# Editing a nanobody against a molybdenum cofactor synthesis domain protein

The target was a molybdenum cofactor synthesis domain protein from Agaricomycetes incertae sedis.

Target sequence: MSFRVAVLTVSDTASKDARADKSGPLIRDLIQPHSFVVADSRIVPDNESVVKAVVATWCSSGNIDWIITTGGTGFGEHDRTPEAIKALLEREAPGLVHLLLSSSISHTPLAALSRPVAGSIGRTLVVTLPGSTKAVRENLTCLLESGILRLGQLIPDHSPRGVTVQ

Starting nanobody, numbered sequentially along the chain: QVQLQESGGGLVQAGGSLRLSCAASGTSDKKYVAGWYRQAPGKERELVAGISNLGITLYADSVKSRFTISRDNAKNTVYLQMNSLKPEDTAVYYCAAIPVTGDKDMYWGQGTQVTVSS

Predicted structure:
């Protein structure tokens, strides 16, 4: 059974010109050697309602295990990805957030201004990444090497219900 | 190919303890996630506990606080310490492993019987 991933690039620039999206292709390149399948990818503008709609559609489909977003995690007026995702989460994963922030801050103190969000919606894990390719590589490599996603593969019938991380 | 061998099963009275071991071979790379599963007669196999290559753990709610998963990377071995055992814990216990990088296949041991008498 394949671990199915959906990738969402949140960027006004990339929504108008897909060639500007360098982070989405990088995510695909980073996860494929680990036998993850990119089942879908989308580019959307920095708009809270659009982000919510796409993520909700993937979660309701029942066949997406992991959603990775990139972009919209800063403090700019249009950086609304954290709010969009947090509104949908059924369970937050603050340990994943701590892991990603610790990694990012070790590379630059300015990452303290980032607003990553992680958690679950039904059977789907959602993780937000910053928009730059450097941050994507650093954060995603950290997450992949931790073994956390393989830990999720141990759960045979699609739900983290009844399982507690320590 | 990763090969797994469980040991430590047996018969124990309710309230007692057992420690299961899962020795891995066929890999020099210690980067795998391991889990313990159990299957009682007439029931589906269920996850009991899991541990990442970095020591991050998870537990089924039915065994939380009573069971502890751990690993010794020097011995390439994963353990399940089972305390306060109940008759409901009676099952065949299976060790499983998934390499962190590359291959997504789940490798299984042959299983070890745990029987908890009332």
């Amino acid at each position: 059974m394949s671990f199915r991933v959906a990738v969402l690039t949140v960027s006004d620039t990339a929504s108008k010109d897909a060639r500007a999206d360098k982070s989405g292709p990088l995510i695909r390149d980073l996860i494929q050697p680990h036998s993850f399948v990119v089942a879908d990818s989308r580019i959307v503008p920095d708009n809270e309602s659009v982000v919510k709609a796409v993520v909700a559609t993937w979660c309701s489909s029942g066949n997406i295990d992991w959603i990775i977003t990139t972009g919209g995690t800063g403090f700019g007026e249009h950086d609304r990805t954290p709010e969009a995702i947090k509104a949908l989460l059924e369970r937050e994963a603050p340990g994943l957030v701590h892991l990603l922030l610790s990694s990012s801050i070790s590379h630059t103190p300015l990452a303290a201004l980032s607003r990553p969000v992680a958690g679950s919606i039904g059977r789907t894990l959602v993780v937000t990444l910053p928009g730059s390719t450097k941050a994507v590589r650093e954060n995603l490599t950290c997450l992949l090497e931790s073994g956390i996603l393989r830990l999720g593969q141990l759960i045979p019938d699609h739900s983290p219900r009844g399982v507690t991380v320590q | 190919q990763v090969q797994l061998q469980e040991s430590g099963g047996g018969l124990v009275q309710a309230g007692g303890s057992l420690r299961l071991s899962c020795a891995a071979s066929g890999t020099s790379d210690k980067k795998y996630v391991a889990g313990w599963y159990r299957q009682a007669p007439g029931k589906e196999r269920e996850l009991v506990a899991g541990i990442s290559n970095l020591g991050i753990t998870l537990y089924a709610d039915s065994v939380k606080s009573r069971f502890t998963i751990s690993r010794d990377n020097a011995k390439n071995t994963v353990y399940l310490q089972m305390n306060s055992l109940k008759p409901e814990d009676t099952a065949v216990y299976y060790c499983a492993a998934i390499p962190v990088t590359g291959d997504k296949d789940m490798y299984w041991g042959q299983g070890t019987q745990v029987t908890v008498s009332s």

All structures and effects on binding described here were computed, and none has been tested by experiment.

1. The first design combined G35R/V100E. The binder's G35, in CDR1, grazed target L154, while V100, in CDR3, lay against target G147 and hydrogen-bonded through its backbone to target H34 and R150. Predicted binding was far weaker, so the starting nanobody remained the parent sequence. No reliable complex emerged. Either new charge may have been hard to bury, but their effects could not be separated.

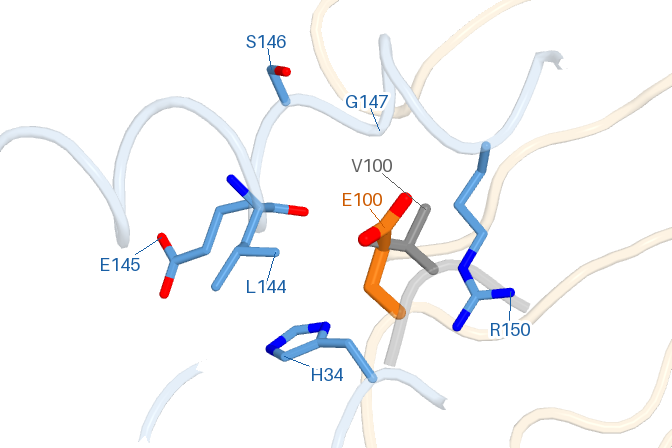
The binder's V100E is shown near target H34, G147 and R150, with the old side chain gray, the new one orange and target residues blue. Here and below, any dashes link polar atoms that lie close in one sampled model; the text goes by what most predictions agree on, which may be fewer bonds.

2. Next came N53K/G102H/K104Q. In CDR2, N53 brushed target E145, S146 and G147. In CDR3, the G102 backbone hydrogen-bonded to target P33, S35 and R150, and K104 rested on that same serine. The design came out behind in the prediction and was dropped. Its placement on the target was uncertain. Losing glycine's flexibility may have disturbed the loop's backbone bonds, though that edit was not tested alone.

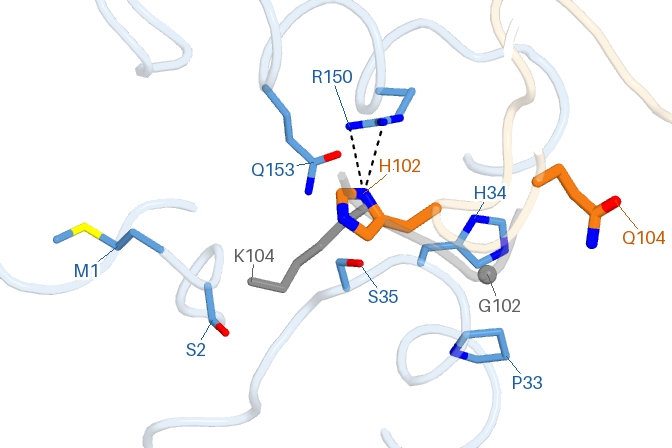
The binder's G102H/K104Q edits appear beside target P33, H34, S35 and R150.

3. G35N changed only the CDR1 glycine that lightly touched target L154. By the model, this design was far less likely to bind, and the parent sequence stayed. There was no dependable complex to inspect. Since both asparagine and arginine here accompanied large losses, the position probably had little room for a polar side chain beside the target's leucine.

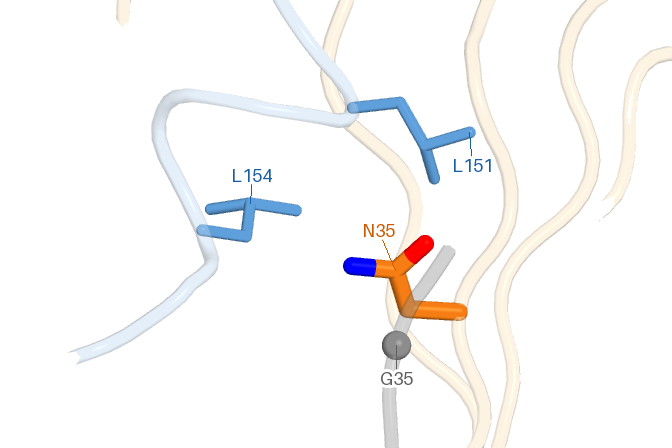
The binder's G35N is shown with target L151 and L154.

4. S52H replaced a small CDR2 residue that skimmed target S146, G147 and L151. The edit was predicted to impair binding and was not kept. The model could not place the nanobody with confidence. One possible explanation is that histidine's rigid ring was too bulky so close to the target backbone.

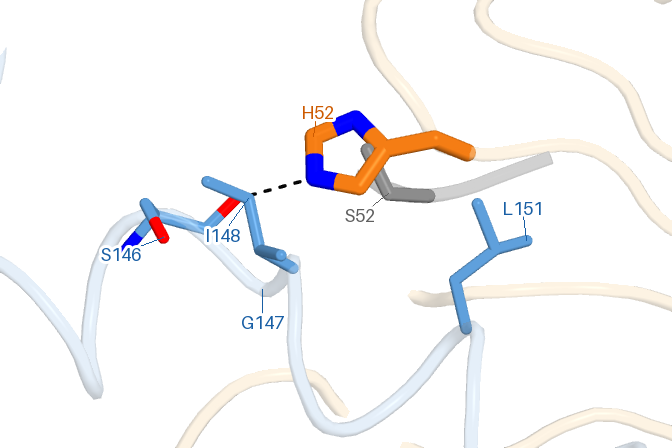
Target S146, G147, I148 and L151 are drawn around the binder's S52H.

5. I56D altered the CDR2 isoleucine that sat against target I148 and L151. This design fell far behind the parent sequence in the prediction and was discarded. No trustworthy binding arrangement was found. Aspartate probably suited this hydrophobic patch poorly, because its short side chain would hold a charge close to groups that could not replace the surrounding water.

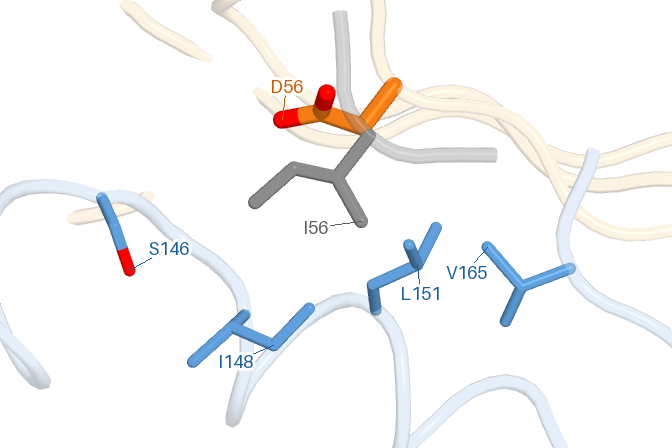
The binder's I56D appears near target I148, L151 and V165.

6. Y59F/T101L edited CDR2 and CDR3 together. Y59 made a backbone hydrogen bond with target T164 and leaned on target Q166, while T101 touched target H34. Predicted binding was stronger, and both edits entered the parent sequence. F59 kept the tyrosine's contacts, whereas L101 reached target L144 as well as H34. Nearby, the binder's G102 traded a backbone bond with target P33 for one with target H34. Leucine's added hydrophobic contact was a plausible cause, although the pairing left the credit open.

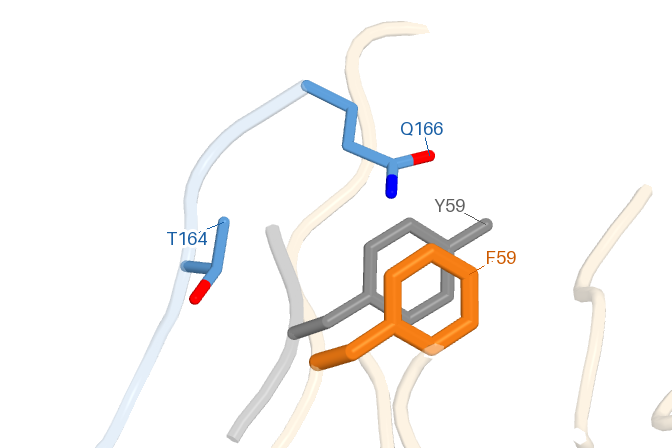
The binder's Y59F is shown beside target T164 and Q166.

7. D103P changed a CDR3 residue with only glancing contacts to target S35 and R150. The design came out ahead in the prediction and became the parent sequence. Proline merely brushed those residues and target P33, and the binder lost contacts from I98 to target Q153 and from G102 and K104 to target S35. The contacts did not explain the gain. Proline may instead have steadied a useful loop shape.

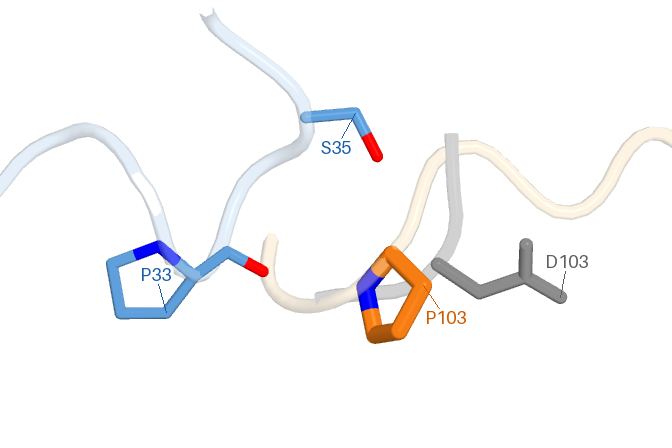
Target P33 and S35 are drawn next to the binder's D103P.

8. V33Q/A34F/L58W spanned CDR1 and CDR2. V33 nestled among target G147, R150, L151 and L154, A34 grazed target L154, and L58 met target L151 and V165. Together the edits were predicted to impair binding severely, and none was kept. Q33 hydrogen-bonded to the target G147 backbone but no longer rested on either leucine. F34 made no lasting contact, and W58 added target V163. Lost hydrophobic packing at binder position 33 may have contributed, as may the added bulk elsewhere.

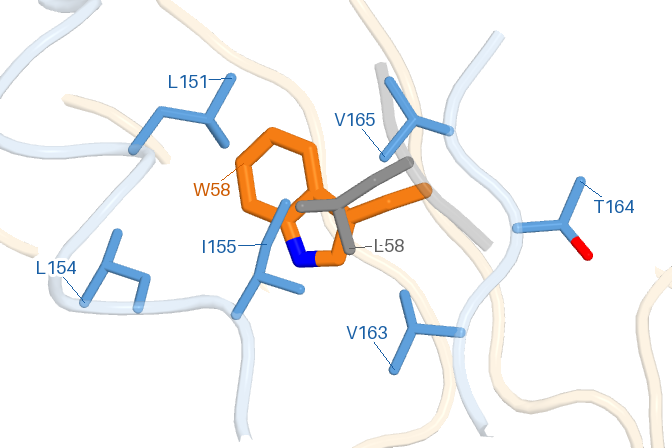
The binder's L58W appears among target L151, I155, V163 and V165.

9. L54I/I56R stayed within CDR2, where L54 touched target S146 and I56 covered target I148 and L151. Predicted binding was about the same, and the parent sequence was retained. I54 still met target S146. R56 kept target I148, lost L151 and hydrogen-bonded to the target Q166 backbone. Unlike aspartate, arginine could probably lay its long carbon chain on the patch while holding its charge farther away.

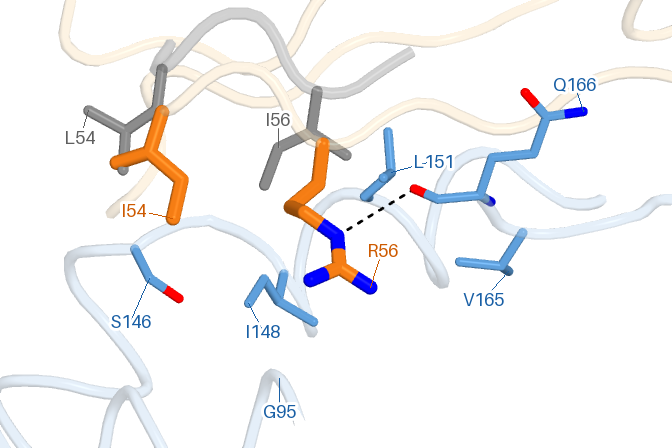
The binder's L54I/I56R edits are shown with target S146, I148, L151 and Q166.

10. V33K/I56W replaced the CDR1 valine that contacted target G147, R150, L151 and L154, and the CDR2 isoleucine on target I148 and L151. The model rated this design far less likely to bind, so it was set aside. It yielded no reliable complex. Lysine would have brought a positive charge close to the target's leucines and R150, consistent with a preference for a nonpolar residue there, but tryptophan's size could also have mattered.

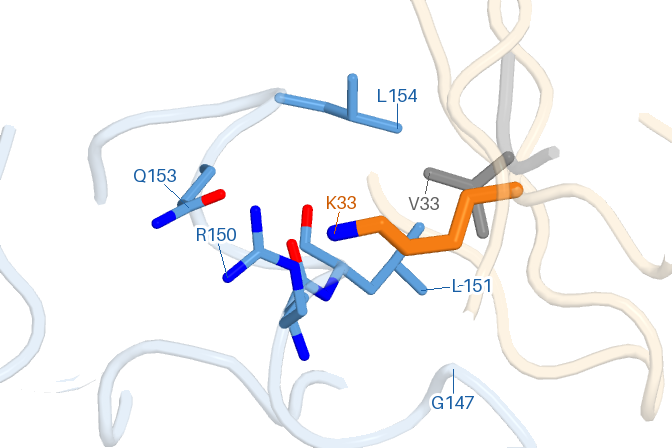
Target G147, R150, L151 and L154 are drawn around the binder's V33K.

11. The next design was A34G/K104I/M106K. A34 in CDR1 and M106 in CDR3 only brushed target L154, while K104 touched target Q153 and made a backbone hydrogen bond to target S35. The combination was predicted to improve binding and was carried forward. I104 kept that bond and lay against target S35, R150 and Q153, whereas G34 and K106 made little or no contact. The binder's S52 gained a hydrogen bond to target S146, and its Y37 lost one to target L154. Broader packing by I104 may have helped, but this design did not isolate it.

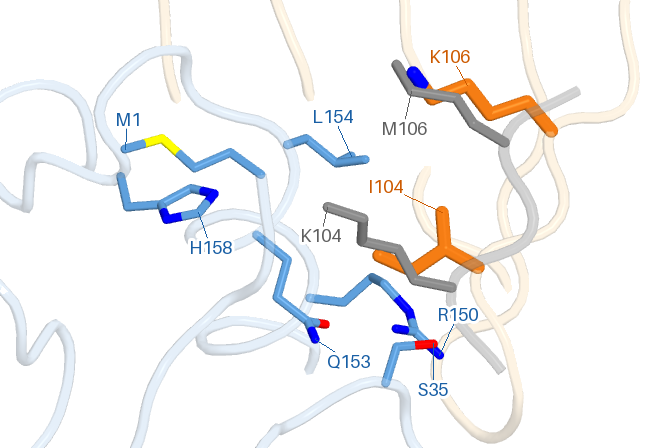
The binder's K104I/M106K edits appear with target S35, R150, Q153 and L154.

12. L101V/P103A edited CDR3, where L101 rested on target H34 and L144, and P103 skimmed target P33, S35 and R150. Predicted binding was much weaker, leaving the parent sequence unchanged. V101 touched target H34 and E145 but missed L144, while A103 formed a backbone hydrogen bond with target P33. The binder's S52 also lost its bond to target S146. A shorter side chain and a looser loop may together have outweighed the new contacts.

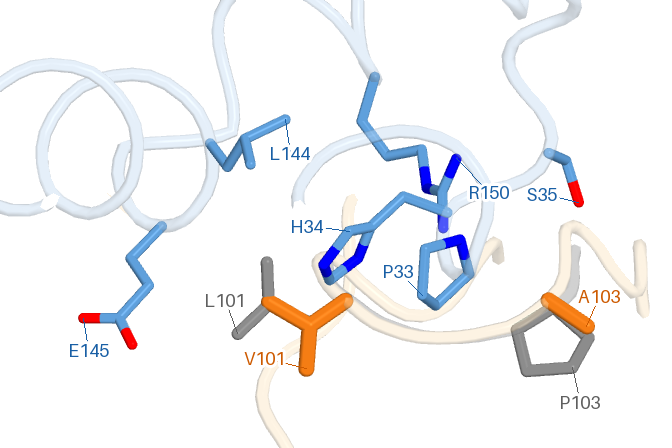
The binder's L101V/P103A edits are shown near target P33, H34, L144 and E145.

13. P99N replaced a CDR3 proline whose backbone hydrogen-bonded to target R150. In the prediction it came out behind, and proline stayed. N99 preserved the bond, but the binder's V100 lost contact with target G147 and its L58 with target I155, while other contacts formed elsewhere. These mixed shifts gave no clear explanation. Proline's restraint on the loop may have been what mattered.

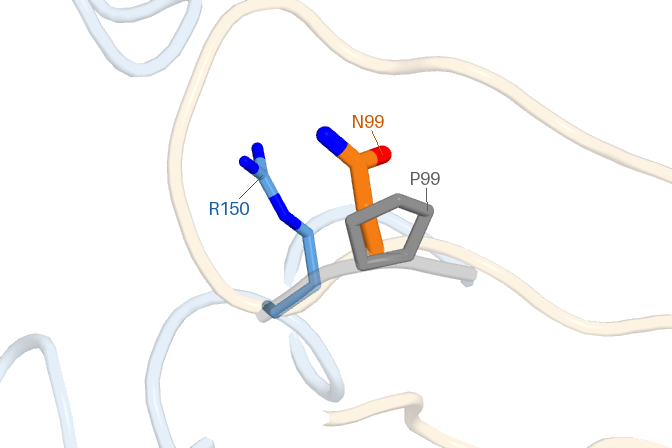
Target R150 is drawn beside the binder's P99N.

14. T57Q/L58F changed adjacent CDR2 residues. T57 hydrogen-bonded to the target T164 backbone and touched target Q166, while L58 sat on target L151 and I155. By the model, the design was more likely to bind, and it became the parent sequence. Q57 kept the backbone pairing with target T164 and lay against that residue, as the binder's F59 now did too. F58 held the leucine's contacts and added target G162. The pair probably fitted the target's C-terminal tail more closely.

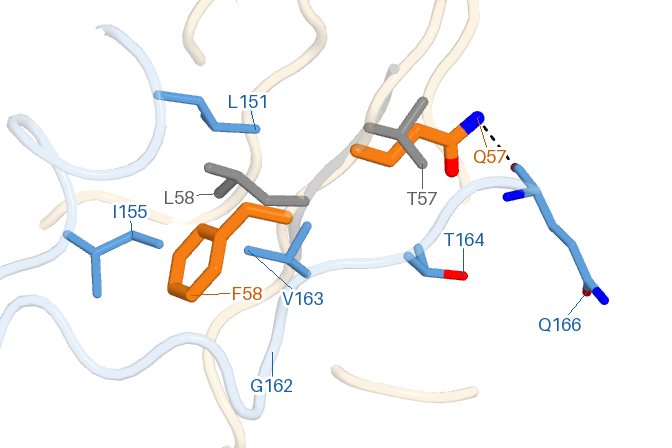
The binder's T57Q/L58F edits appear with target L151, I155, G162 and T164.

15. I104K restored the original lysine in CDR3, replacing an isoleucine that lay across target S35, R150 and Q153. The reversal was predicted to impair binding, so isoleucine remained. Lysine kept the backbone bond to target S35 and touched target R150, Q153 and L154, but no longer pressed against the serine. This single edit showed that the model preferred isoleucine here, perhaps because it covered that serine without placing a positive charge beside target R150.

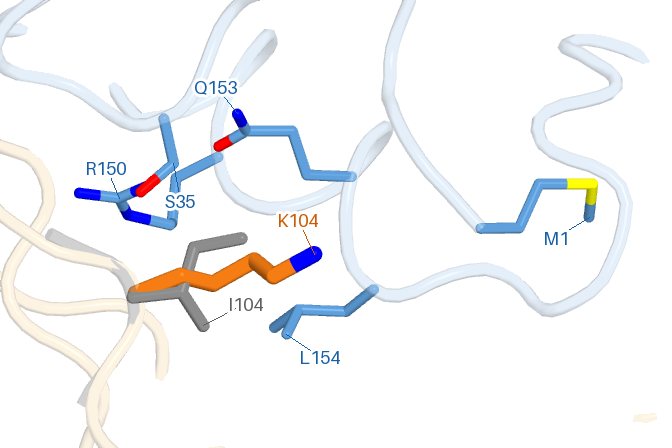
The binder's I104K is shown among target S35, R150, Q153 and L154.

16. S52N/I56V returned to CDR2. S52 hydrogen-bonded to the target S146 backbone and touched target G147, while I56 met target I148 and L151. The design came out roughly level in the prediction and was not adopted. N52 added a hydrogen bond to the target G147 backbone, V56 lost target I148, and the binder's F59 lost a backbone bond with target G162. Gains and losses may have cancelled, or both edits may have mattered little.

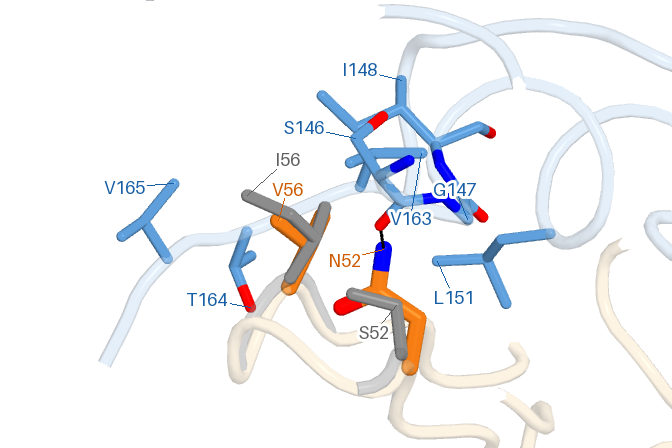
Target S146, G147, I148 and L151 are drawn with the binder's S52N/I56V.

17. F58L/L101T brought back two starting residues. In CDR2, F58 contacted target L151, I155 and G162, and in CDR3, L101 contacted target H34, L144 and E145. Predicted binding was weaker, and the parent sequence stood. L58 lost target G162, T101 lost target L144, and the binder's F59 lost its contacts with target G162 and T164. The reach of the larger side chains probably helped, though their shares remained unknown.

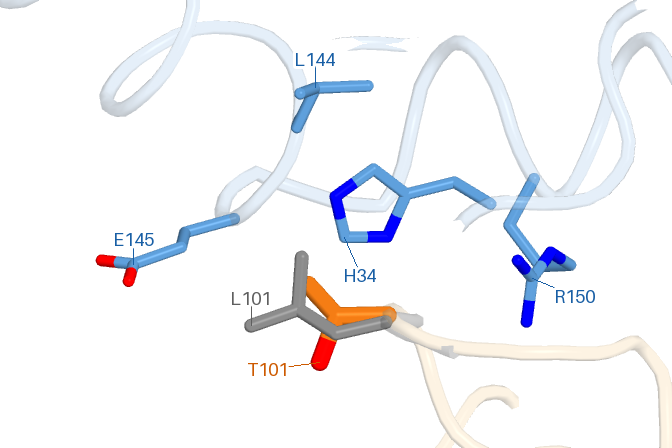
The binder's L101T appears beside target H34, L144 and E145.

18. P99S/I104T introduced small polar residues into CDR3. P99 made a backbone hydrogen bond to target R150, while I104 made one to target S35 and covered target S35, R150 and Q153. The design came out far behind in the prediction and was dropped. Both backbone bonds survived, but T104 no longer rested on target R150 or Q153, and the binder's K31 lost its salt bridge to target E145. Reduced packing may have compounded a loss of loop rigidity.

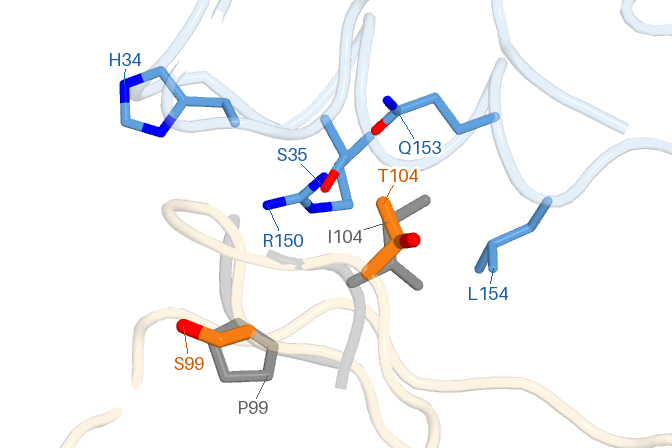
The binder's P99S/I104T edits are shown with target S35, R150 and Q153.

Design 14 was the best overall, carrying A34G/T57Q/L58F/Y59F/T101L/D103P/K104I/M106K. Its predicted binding was far stronger than that of the starting nanobody, and its interface was modeled with confidence.

Final sequence: QVQLQESGGGLVQAGGSLRLSCAASGTSDKKYVGGWYRQAPGKERELVAGISNLGIQFFADSVKSRFTISRDNAKNTVYLQMNSLKPEDTAVYYCAAIPVLGPIDKYWGQGTQVTVSS

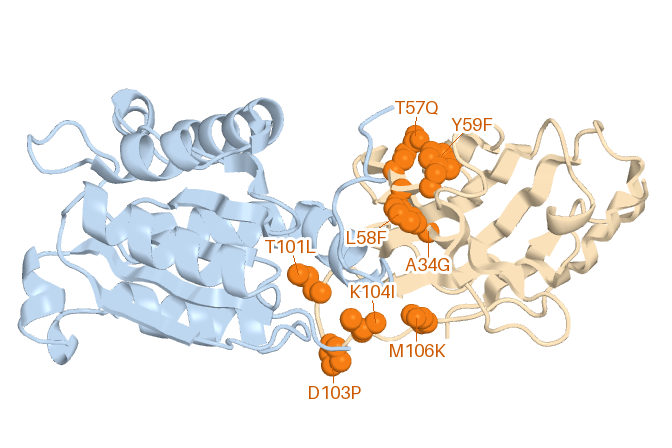
The whole final complex is shown with the target pale blue, the binder pale orange and the side chains that differ from the start as orange spheres.

The predictions favored a binder that covered the target's I148, L151, L154 and I155 with hydrophobic side chains, supplied by binder V33, L47, I56, F58 and I98. Binder position 56 allowed some variety, since designs with arginine or valine there held level. Around this patch, binder Q57 and F59 paired their backbones with target T164 and G162, binder S52 and N53 hydrogen-bonded to the backbone of target S146 and E145, and binder K31 formed a salt bridge with that glutamate.

In CDR3, the model favored a nonpolar residue at 101 long enough to reach target L144, isoleucine at 104 across target S35, R150 and Q153, and prolines at 99 and 103, probably for loop shape. Binder V100 added packing, and G102 made backbone bonds to target H34 and R150. Single edits supported the choices at binder positions 99, 103 and 104, whereas the case for F58 and L101 rested on combined edits.

The predictions argued against asparagine at binder position 35, histidine at 52 and aspartate at 56. Less directly, they disfavored polar or charged replacements for binder V33 and shorter side chains at 101 and 104. Preserving backbone hydrogen bonds was not enough to maintain predicted binding when the surrounding packing or a CDR3 proline was lost.